# Fitting a nanobody to a helical face of Complexin-2

The site on Complexin-2 from Selenomonas posed a problem of mixed chemistry. Its helices displayed oily methionines and a tryptophan among charged lysines and glutamates. A binder had to cover the nonpolar patches without stranding the neighboring charges, which lose their favorable contact with water when buried.

Target sequence, possibly a single domain: MALCYQPDQYPELLKSYMQEAYAALEHEDQHHYEMAVSKITMELKYLVKSHFLTDGEAEEMKSYFWGQVV

Starting nanobody (VHH): QVKLQESGGGLVQPGGSLRLSCASSVPISSFNLLGWYRQAPGKQRELVAGIDSDSDTFYADSVKGRFTISRDDAKNTVFLQMNSLTTEDTAVYYCNAIFLSSDHSAAYWGQGTQVTVSS

Predicted starting complex, target first:
């Protein structure tokens, strides 16, 4: 599967949550997808506060993950 | 026991407005993420809007500019103001609350409220 966001490019916790989200998409598991994307959403706030990502980068990532149909 | 109860659904004409409420049996400050999802017949459940503990919001592209999520911590209530409704907004709307901790996470759901947009 071609991935819009490559988990290996991100810090360990966000990487882990992205892997959970992608696995849930592949297995058509809506509940786990929603939980994984919720975790991504909260981790992105931390990464913006720590200046790893800009607000714009975080908003684009949130829009991508919340926009996927499981 | 966490309980979420939605209200405010109903029948409305296209172009109309509705305001949904979600009452929580526990302080909503307890949750990391609060939101509204919807599910139309034959479709998968989708996010509509979310709001976090800092009151930062996010929306599905299909509702941006028309819907507004808000929270009133004193009333333990989350709201969804829906304006400029179209028939494509017809669905059961569910309130959702997410608790996240290092040891576990939990999702809580209301029973849903029907919104029907029909002329």
């Amino acid at each position: 599967m071609a991935l819009c966001y490559q988990p290996d490019q991100y810090p360990e916790l966000l990487k882990s949550y992205m892997q959970e989200a992608y696995a849930a998409l592949e297995h058509e598991d809506q509940h786990h997808y929603e939980m994984a994307v919720s975790k991504i959403t909260m981790e992105l706030k931390y990464l913006v506060k720590s200046h790893f990502l800009t607000d714009g980068e975080a908003e684009e990532m949130k829009s991508y993950f919340w926009g996927q149909v499981v | 026991q966490v309980k979420l109860q939605e209200s405010g659904g109903g029948l409305v004409q296209p172009g109309g407005s509705l305001r949904l409420s979600c009452a929580s049996s526990v302080p909503i400050s307890s949750f990391n993420l609060l939101g509204w999802y919807r599910q139309a017949p034959g479709k998968q459940r989708e996010l509509v809007a979310g709001i976090d503990s800092d009151s930062d919001t996010f929306y599905a592209d299909s509702v941006k500019g028309r819907f507004t999520i808000s929270r009133d911590d004193a009333k333990n209530t989350v709201f969804l103001q829906m304006n400029s409704l179209t028939t494509e907004d017809t669905a059961v709307y569910y309130c959702n609350a997410i608790f996240l901790s290092s040891d576990h996470s939990a999702a809580y759901w209301g029973q849903g409220t029907q919104v029907t947009v029909s002329s």

All structures and binding outcomes here were computed from models of the two proteins together, not measured. Numbering runs sequentially along each chain, without an antibody scheme.

In the starting model, the nanobody's CDR2 loop faced the target's K45, while CDR1 and CDR3 lay along the helix carrying the target's M35, S38, K39 and M42. Framework residues reached the target's E34 and W66. Each design was made by mutating the best nanobody so far, called the reference, and was compared with it.

## Design 1: Positions 54 and 56

The first design changed D to T at position 54 and D to F at position 56. Both CDR2 aspartates had formed salt bridges with the target's K45.

The pair was predicted to be very harmful, and the starting nanobody remained the reference. No reliable binding arrangement emerged. Neither threonine nor phenylalanine carries a charge, so the likely cost was lost attraction to the lysine.

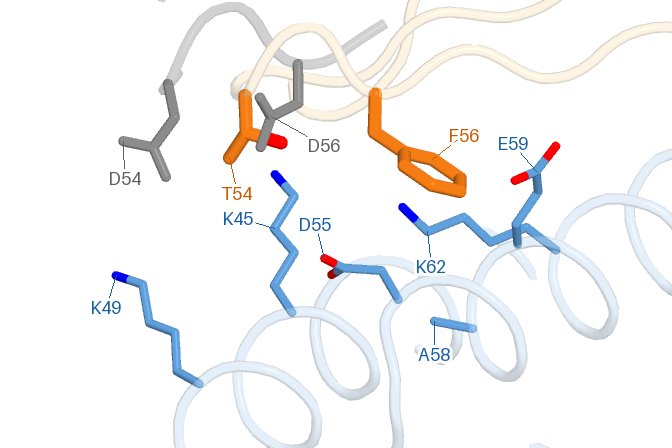
D54T and D56F near the target's K45 and K49, with old side chains in gray, new ones in orange and target residues in blue. These views use one predicted model apiece and draw its polar contacts as dashes; the discussion ignores those that don't recur across predictions.

## Design 2: Positions 32 and 100

Here the mutations were N to Y at position 32 and L to F at position 100. N32 in CDR1 had rested against the target's M42, and L100 in CDR3 against its K39 and M42.

The nanobody was predicted to bind far worse, and the design was dropped. Its placement on the target became uncertain. Added bulk around M42 may have caused crowding, but this design could not show which ring was responsible.

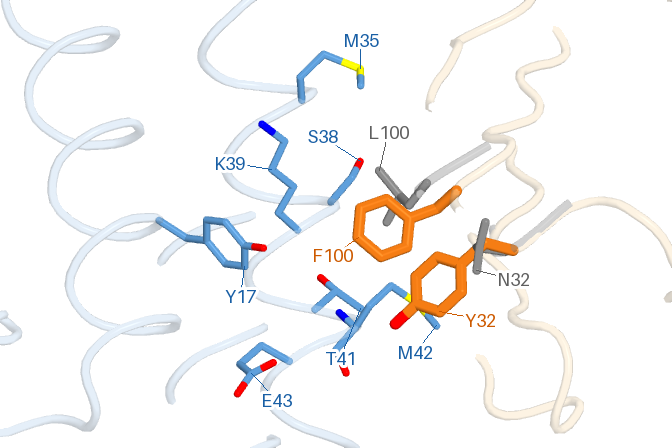
N32Y and L100F, overlaid on the reference's pose, near the target's K39 and M42.

## Design 3: Position 33

A single CDR1 mutation changed L to A at position 33, where the leucine had leaned on the target's S38.

This was expected to reduce affinity sharply, so leucine stayed. The model found no dependable fit. Alanine removes most of the side chain, which suggested that leucine filled a necessary space against the helix or supported its own loop.

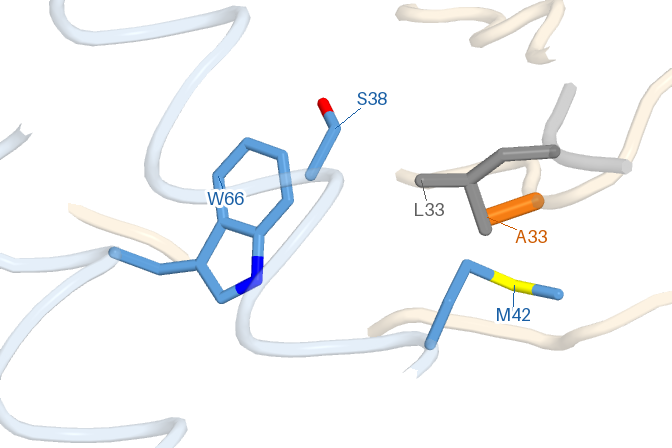
L33A beside the target's S38, M42 and W66.

## Design 4: Positions 33 and 100

This design combined L to I at position 33 with L to P at position 100. The first leucine had touched the target's S38, and the second its K39 and M42.

The modelled interaction got much weaker, and neither mutation was kept. New contacts could not be assigned with confidence. Isoleucine branches closer to the backbone than leucine, and proline restricts the backbone itself, so either could have distorted a binding loop.

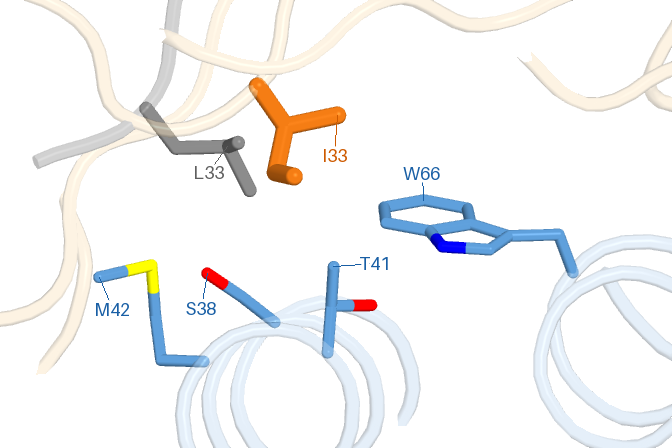
L33I near the target's S38, T41 and M42.

## Design 5: Position 59

Next came Y to L at position 59, a CDR2 residue with no lasting contact with the target.

The mutation was predicted to be harmless but no help, leaving the reference unchanged. Leucine also stayed clear of the target, which probably explained the tolerance.

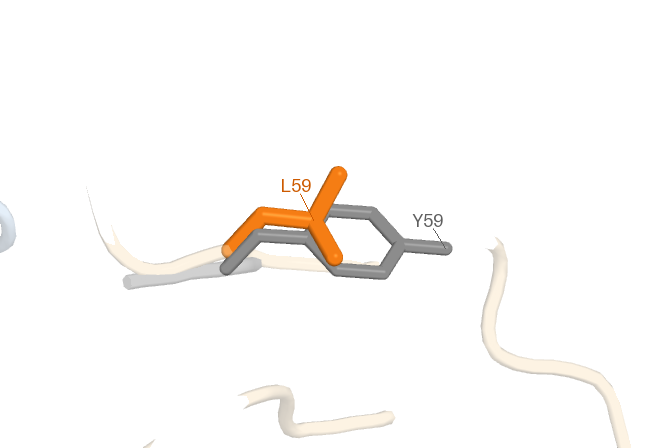
Y59L, with no target residue close enough to be drawn.

## Design 6: Position 100

The change from L to F at position 100 was now made alone, replacing the leucine that lay against the target's K39 and M42.

Predicted affinity was essentially unchanged, and the reference stood. The ring met the target's M35, S38 and K39. Elsewhere, the nanobody's D52 gained contact with the target's M42 as N32 lost it, while framework D61 and K64 found the target's S63 and E59. These shifts brought no net gain, but they suggested that design 2 had suffered from Y32, alone or combined with F100.

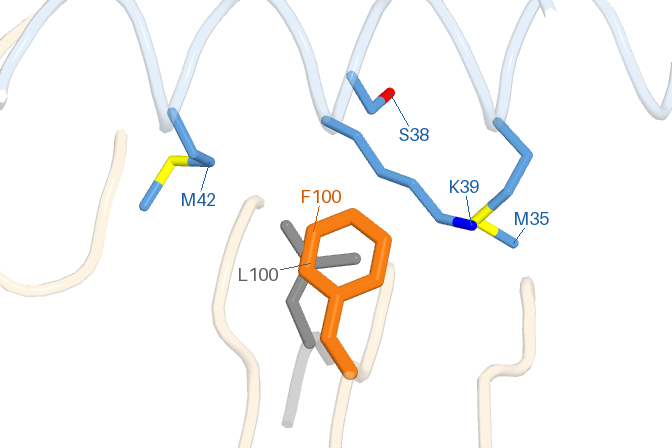
L100F among the target's M35, S38, K39 and M42.

## Design 7: Positions 52 and 54

Two CDR2 mutations followed, D to E at position 52 and D to R at position 54. Both aspartates had paired with the target's K45, and D52 had also pressed against it.

Together they were predicted to destabilize the complex severely and were discarded. The nanobody had no well-defined position. Arginine would have brought positive charge toward the target's K45 and K49, a plausible source of repulsion, although the extra length of E52 may also have mattered.

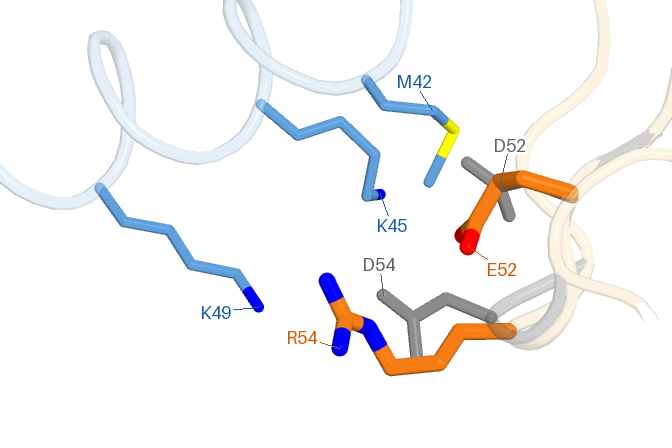
D52E and D54R, overlaid on the reference's pose, near the target's M42, K45 and K49.

## Design 8: Positions 59, 98, 100 and 105

This design joined Y to L at position 59 with three CDR3 mutations: I to W at position 98, L to F at position 100 and S to E at position 105. Y59 had been away from the interface. I98 had touched the target's M35, L100 had touched K39 and M42, and S105 had only grazed M35 and K39.

The combination was expected to enhance affinity, and it became the reference with all four mutations. W98 spread across the target's H31, E34, M35 and S38 and hydrogen-bonded to S38. F100 lay against S38 and K39, E105 touched M35 and formed a salt bridge with K39, and L59 remained out of contact.

Since L59 and F100 had each been neutral alone, the broader coverage by W98 and the charge pairing by E105 were the likelier contributors, though neither was isolated.

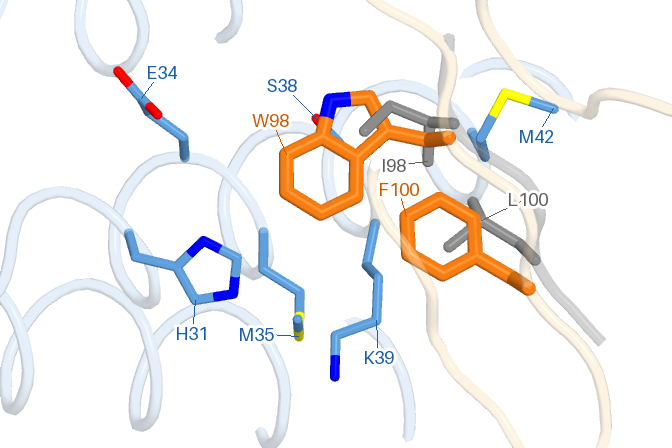
I98W and L100F along the target's H31, E34, M35, S38 and K39.

## Design 9: Positions 52 and 58

In CDR2, the mutations were D to T at position 52 and F to M at position 58. D52 had formed a salt bridge with the target's K45, while F58 had sat against its T41 and W66.

Far worse binding was predicted, so design 8 remained the reference. No trustworthy complex was obtained. Threonine gave up a charge and flexible methionine replaced a flat ring, and either loss could have loosened the interface.

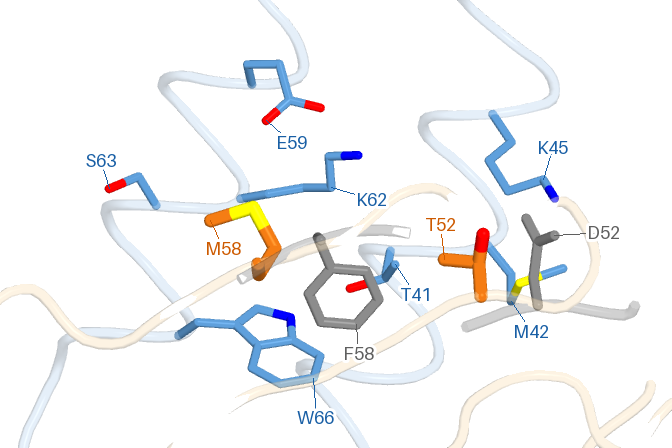
D52T and F58M near the target's T41, K45 and W66.

## Design 10: Position 98

The sole mutation was W to R at position 98. The tryptophan had covered the target's H31, E34, M35 and S38, with a hydrogen bond to S38.

The modelled interaction got stronger, making this the new reference. Arginine kept contact with E34 and M35, preserved the hydrogen bond and added a salt bridge to E34. The nanobody's R45 also gained a hydrogen bond to the target's H31, and D52 met the target's M42.

Arginine probably suited this mixed patch because its hydrocarbon stem could lie against methionine while its charged tip paired with glutamate.

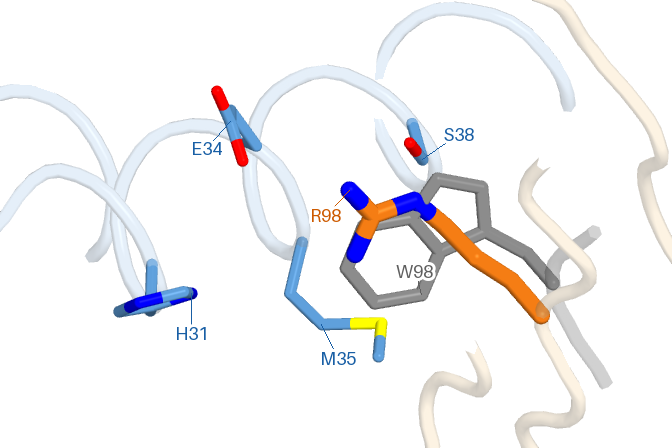
W98R beside the target's H31, E34, M35 and S38.

## Design 11: Positions 56 and 100

Two tyrosines were introduced, D to Y at position 56 and F to Y at position 100. D56 had paired with the target's K45, and F100 had covered its S38, K39 and M42.

The mutations were predicted to be strongly harmful and were not carried forward. The model could not settle on a binding mode. As in design 1, an aromatic ring had displaced the charge at position 56, a plausible common cause, though the added hydroxyl at position 100 might also have fitted poorly.

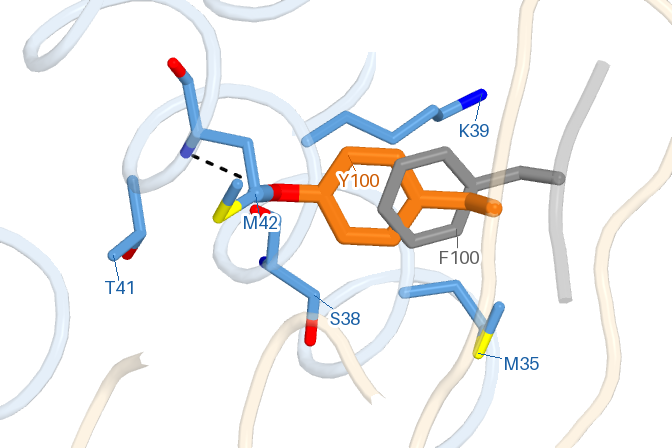
F100Y near the target's S38, K39 and M42.

## Design 12: Positions 32, 54, 58 and 98

The mutations were N to S at position 32, D to E at position 54, F to Y at position 58 and R to T at position 98. N32 had brushed the target's M42, D54 had paired with K45, and F58 had touched T41 and W66. R98 had engaged the target's E34, M35 and S38.

A large drop in affinity was expected, and design 10 stayed the reference. S32 and Y58 kept their predecessors' contacts, and E54 reached both K45 and K49 on the target. T98, however, retained only M35. The nanobody's R45 lost its hydrogen bonds to the target's Q30 and H31, and its D61 came near the target's like-charged E59.

Losing arginine's polar contacts was a likely cause, but the four mutations could not be judged separately.

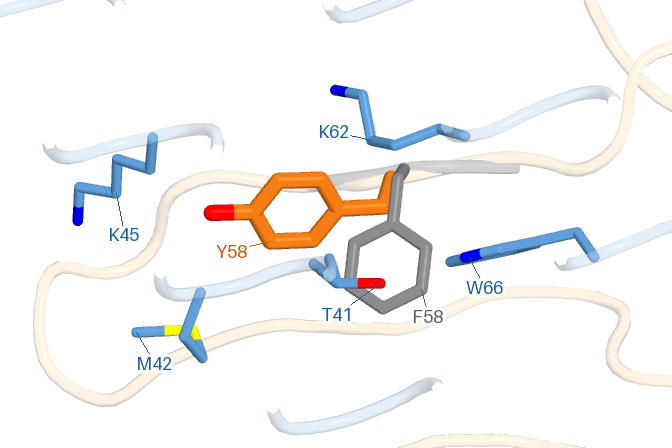
F58Y near the target's T41, K62 and W66.

## Design 13: Positions 58 and 100

Here F to S at position 58 accompanied F to R at position 100. The first ring had rested on the target's T41 and W66, and the second on its S38, K39 and M42.

This design was predicted to bind much worse and was set aside. Its orientation on the target was unresolved. Serine would leave W66 less covered, while arginine would put positive charge beside K39, and both were plausible penalties.

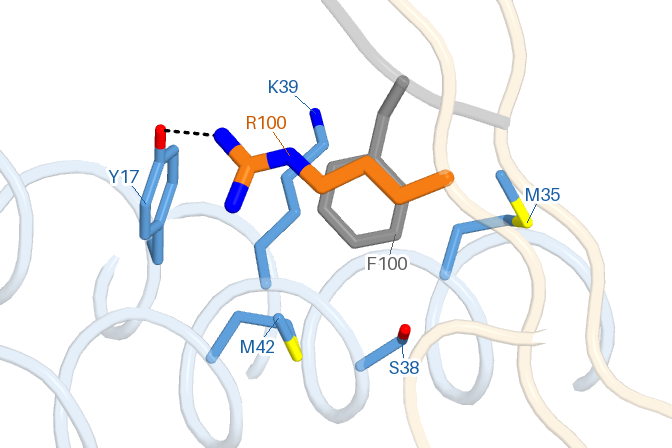
F100R near the target's M35, K39 and M42.

## Design 14: Positions 58 and 105

This pair comprised F to L at position 58 and E to Y at position 105. F58 had contacted the target's T41 and W66, while E105 had touched M35 and paired with K39.

The modelled interaction got far weaker, and the reference was retained. No convincing docking arrangement remained. Leucine is nonpolar but lacks a flat face for the tryptophan, and tyrosine cannot form a salt bridge, so either mutation could have been responsible.

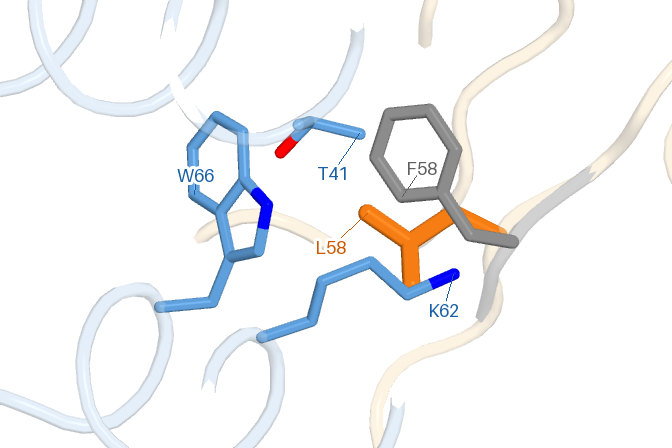
F58L, overlaid on the reference's pose, near the target's T41, K62 and W66.

## Design 15: Positions 33 and 100

The design changed L to K at position 33 and F to L at position 100. L33 had lain against the target's S38, and F100 against its S38, K39 and M42.

The complex was predicted to be greatly destabilized, and both mutations were dropped. The resulting contacts were too uncertain to interpret. Leucine and phenylalanine had been interchangeable at position 100 in design 6, so suspicion fell on K33, which put a charge where a nonpolar side chain had been.

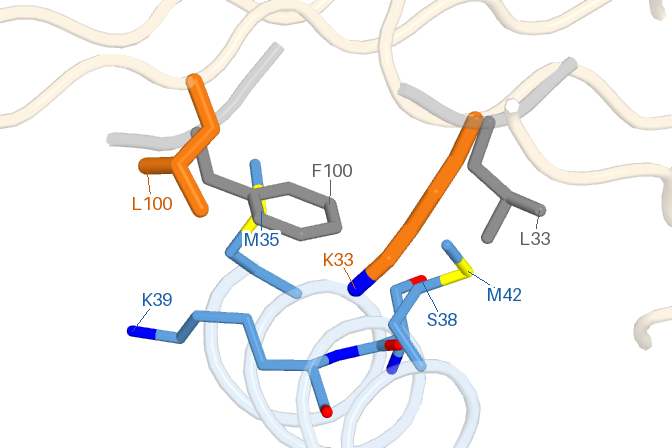
L33K and F100L, overlaid on the reference's pose, near the target's S38, K39 and M42.

## Design 16: Positions 54 and 102

The mutations were D to E at position 54 and S to A at position 102. D54 had formed a salt bridge with the target's K45, whereas S102 in CDR3 had made no persistent contact.

The pair was predicted to be helpful, and this design became the reference. E54 bridged to both K45 and K49 on the target, while A102 stayed off the surface. Glutamate's extra methylene probably supplied useful reach, although an effect of alanine on the loop could not be excluded. E54 had made the same bridges in design 12, where the accompanying mutations presumably outweighed any benefit.

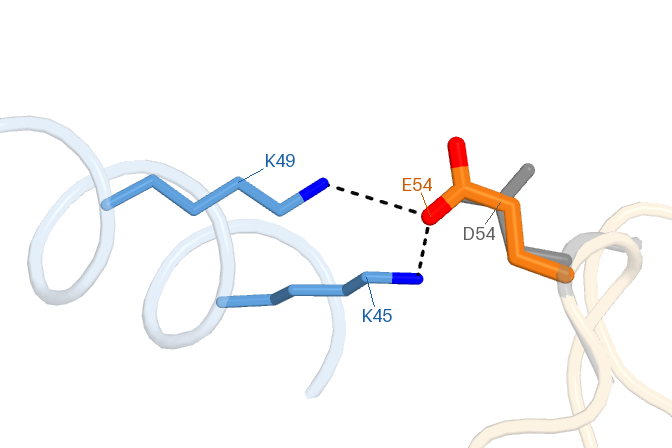
D54E beside the target's K45 and K49.

## Design 17: Positions 98, 100, 105 and 106

Four CDR3 mutations were combined: R to A at position 98, F to L at position 100, E to S at position 105 and A to S at position 106. R98 had engaged the target's E34, M35 and S38, and F100 had covered S38, K39 and M42. E105 had touched M35 and paired with K39, while A106 had skimmed M35.

This was expected to reduce affinity greatly, so design 16 remained the reference. A98 made no lasting contact, L100 touched only the target's S38 and K39, and the two serines scarcely reached the surface. The nanobody's Y37 also lost the target's W66. The disappearance of CDR3's salt bridges to E34 and K39 was the most plausible explanation, though no mutation was isolated.

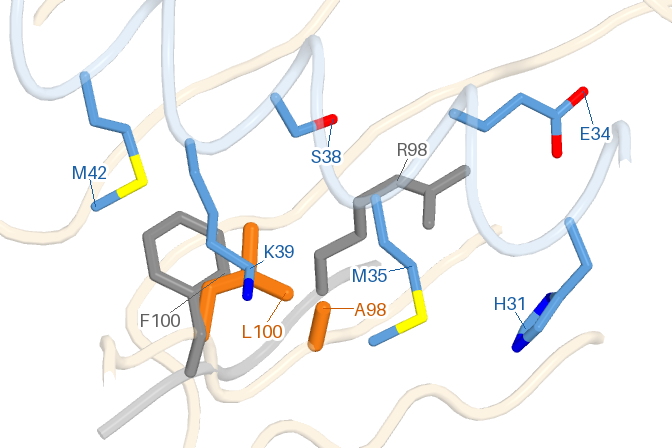
R98A and F100L near the target's E34, M35, S38 and K39.

## The best design and what the target wanted

Design 16 was the best overall, with a confidently modelled interface and far better predicted binding than the start. It carried D to E at position 54, Y to L at position 59, I to R at position 98, L to F at position 100, S to A at position 102 and S to E at position 105.

Final nanobody: QVKLQESGGGLVQPGGSLRLSCASSVPISSFNLLGWYRQAPGKQRELVAGIDSESDTFLADSVKGRFTISRDDAKNTVFLQMNSLTTEDTAVYYCNARFFSADHEAAYWGQGTQVTVSS

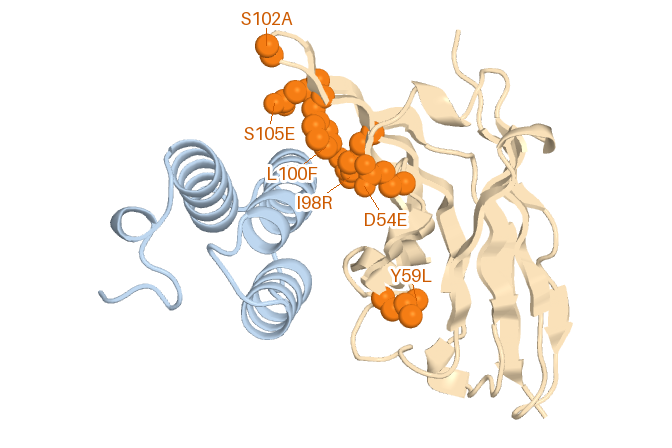
The whole final complex, with the target in pale blue, the nanobody in pale orange and side chains that differ from the start as orange spheres.

The predictions favored matching the target's charges locally. An acidic CDR2, with D52, E54 and D56, faced the target's K45, and the longer E54 also reached K49. In CDR3, R98 paired with the target's E34 and E105 with its K39, while both lay against M35. Arginine at position 98 was the only gain traced to a single mutation.

Between the charges, the models favored leucine at position 33 against the target's S38, phenylalanine at position 58 against its W66, and phenylalanine or leucine at position 100 near its K39 and M42. The framework contributed too, although it was never mutated: Y37 and L47 met the target's W66, R45 its Q30, H31 and E34, Q44 its V70, D61 its S63 and K64 its E59. Positions 59 and 102 lay outside the interface.

The predictions argued against shrinking L33 to alanine. With less certainty, because these mutations came in groups, they also disfavored removing the CDR2 acids, placing positive charge at positions 33, 54 or 100, putting tyrosine at position 32, losing the ring at position 58, and giving up the charged side chains at positions 98 and 105.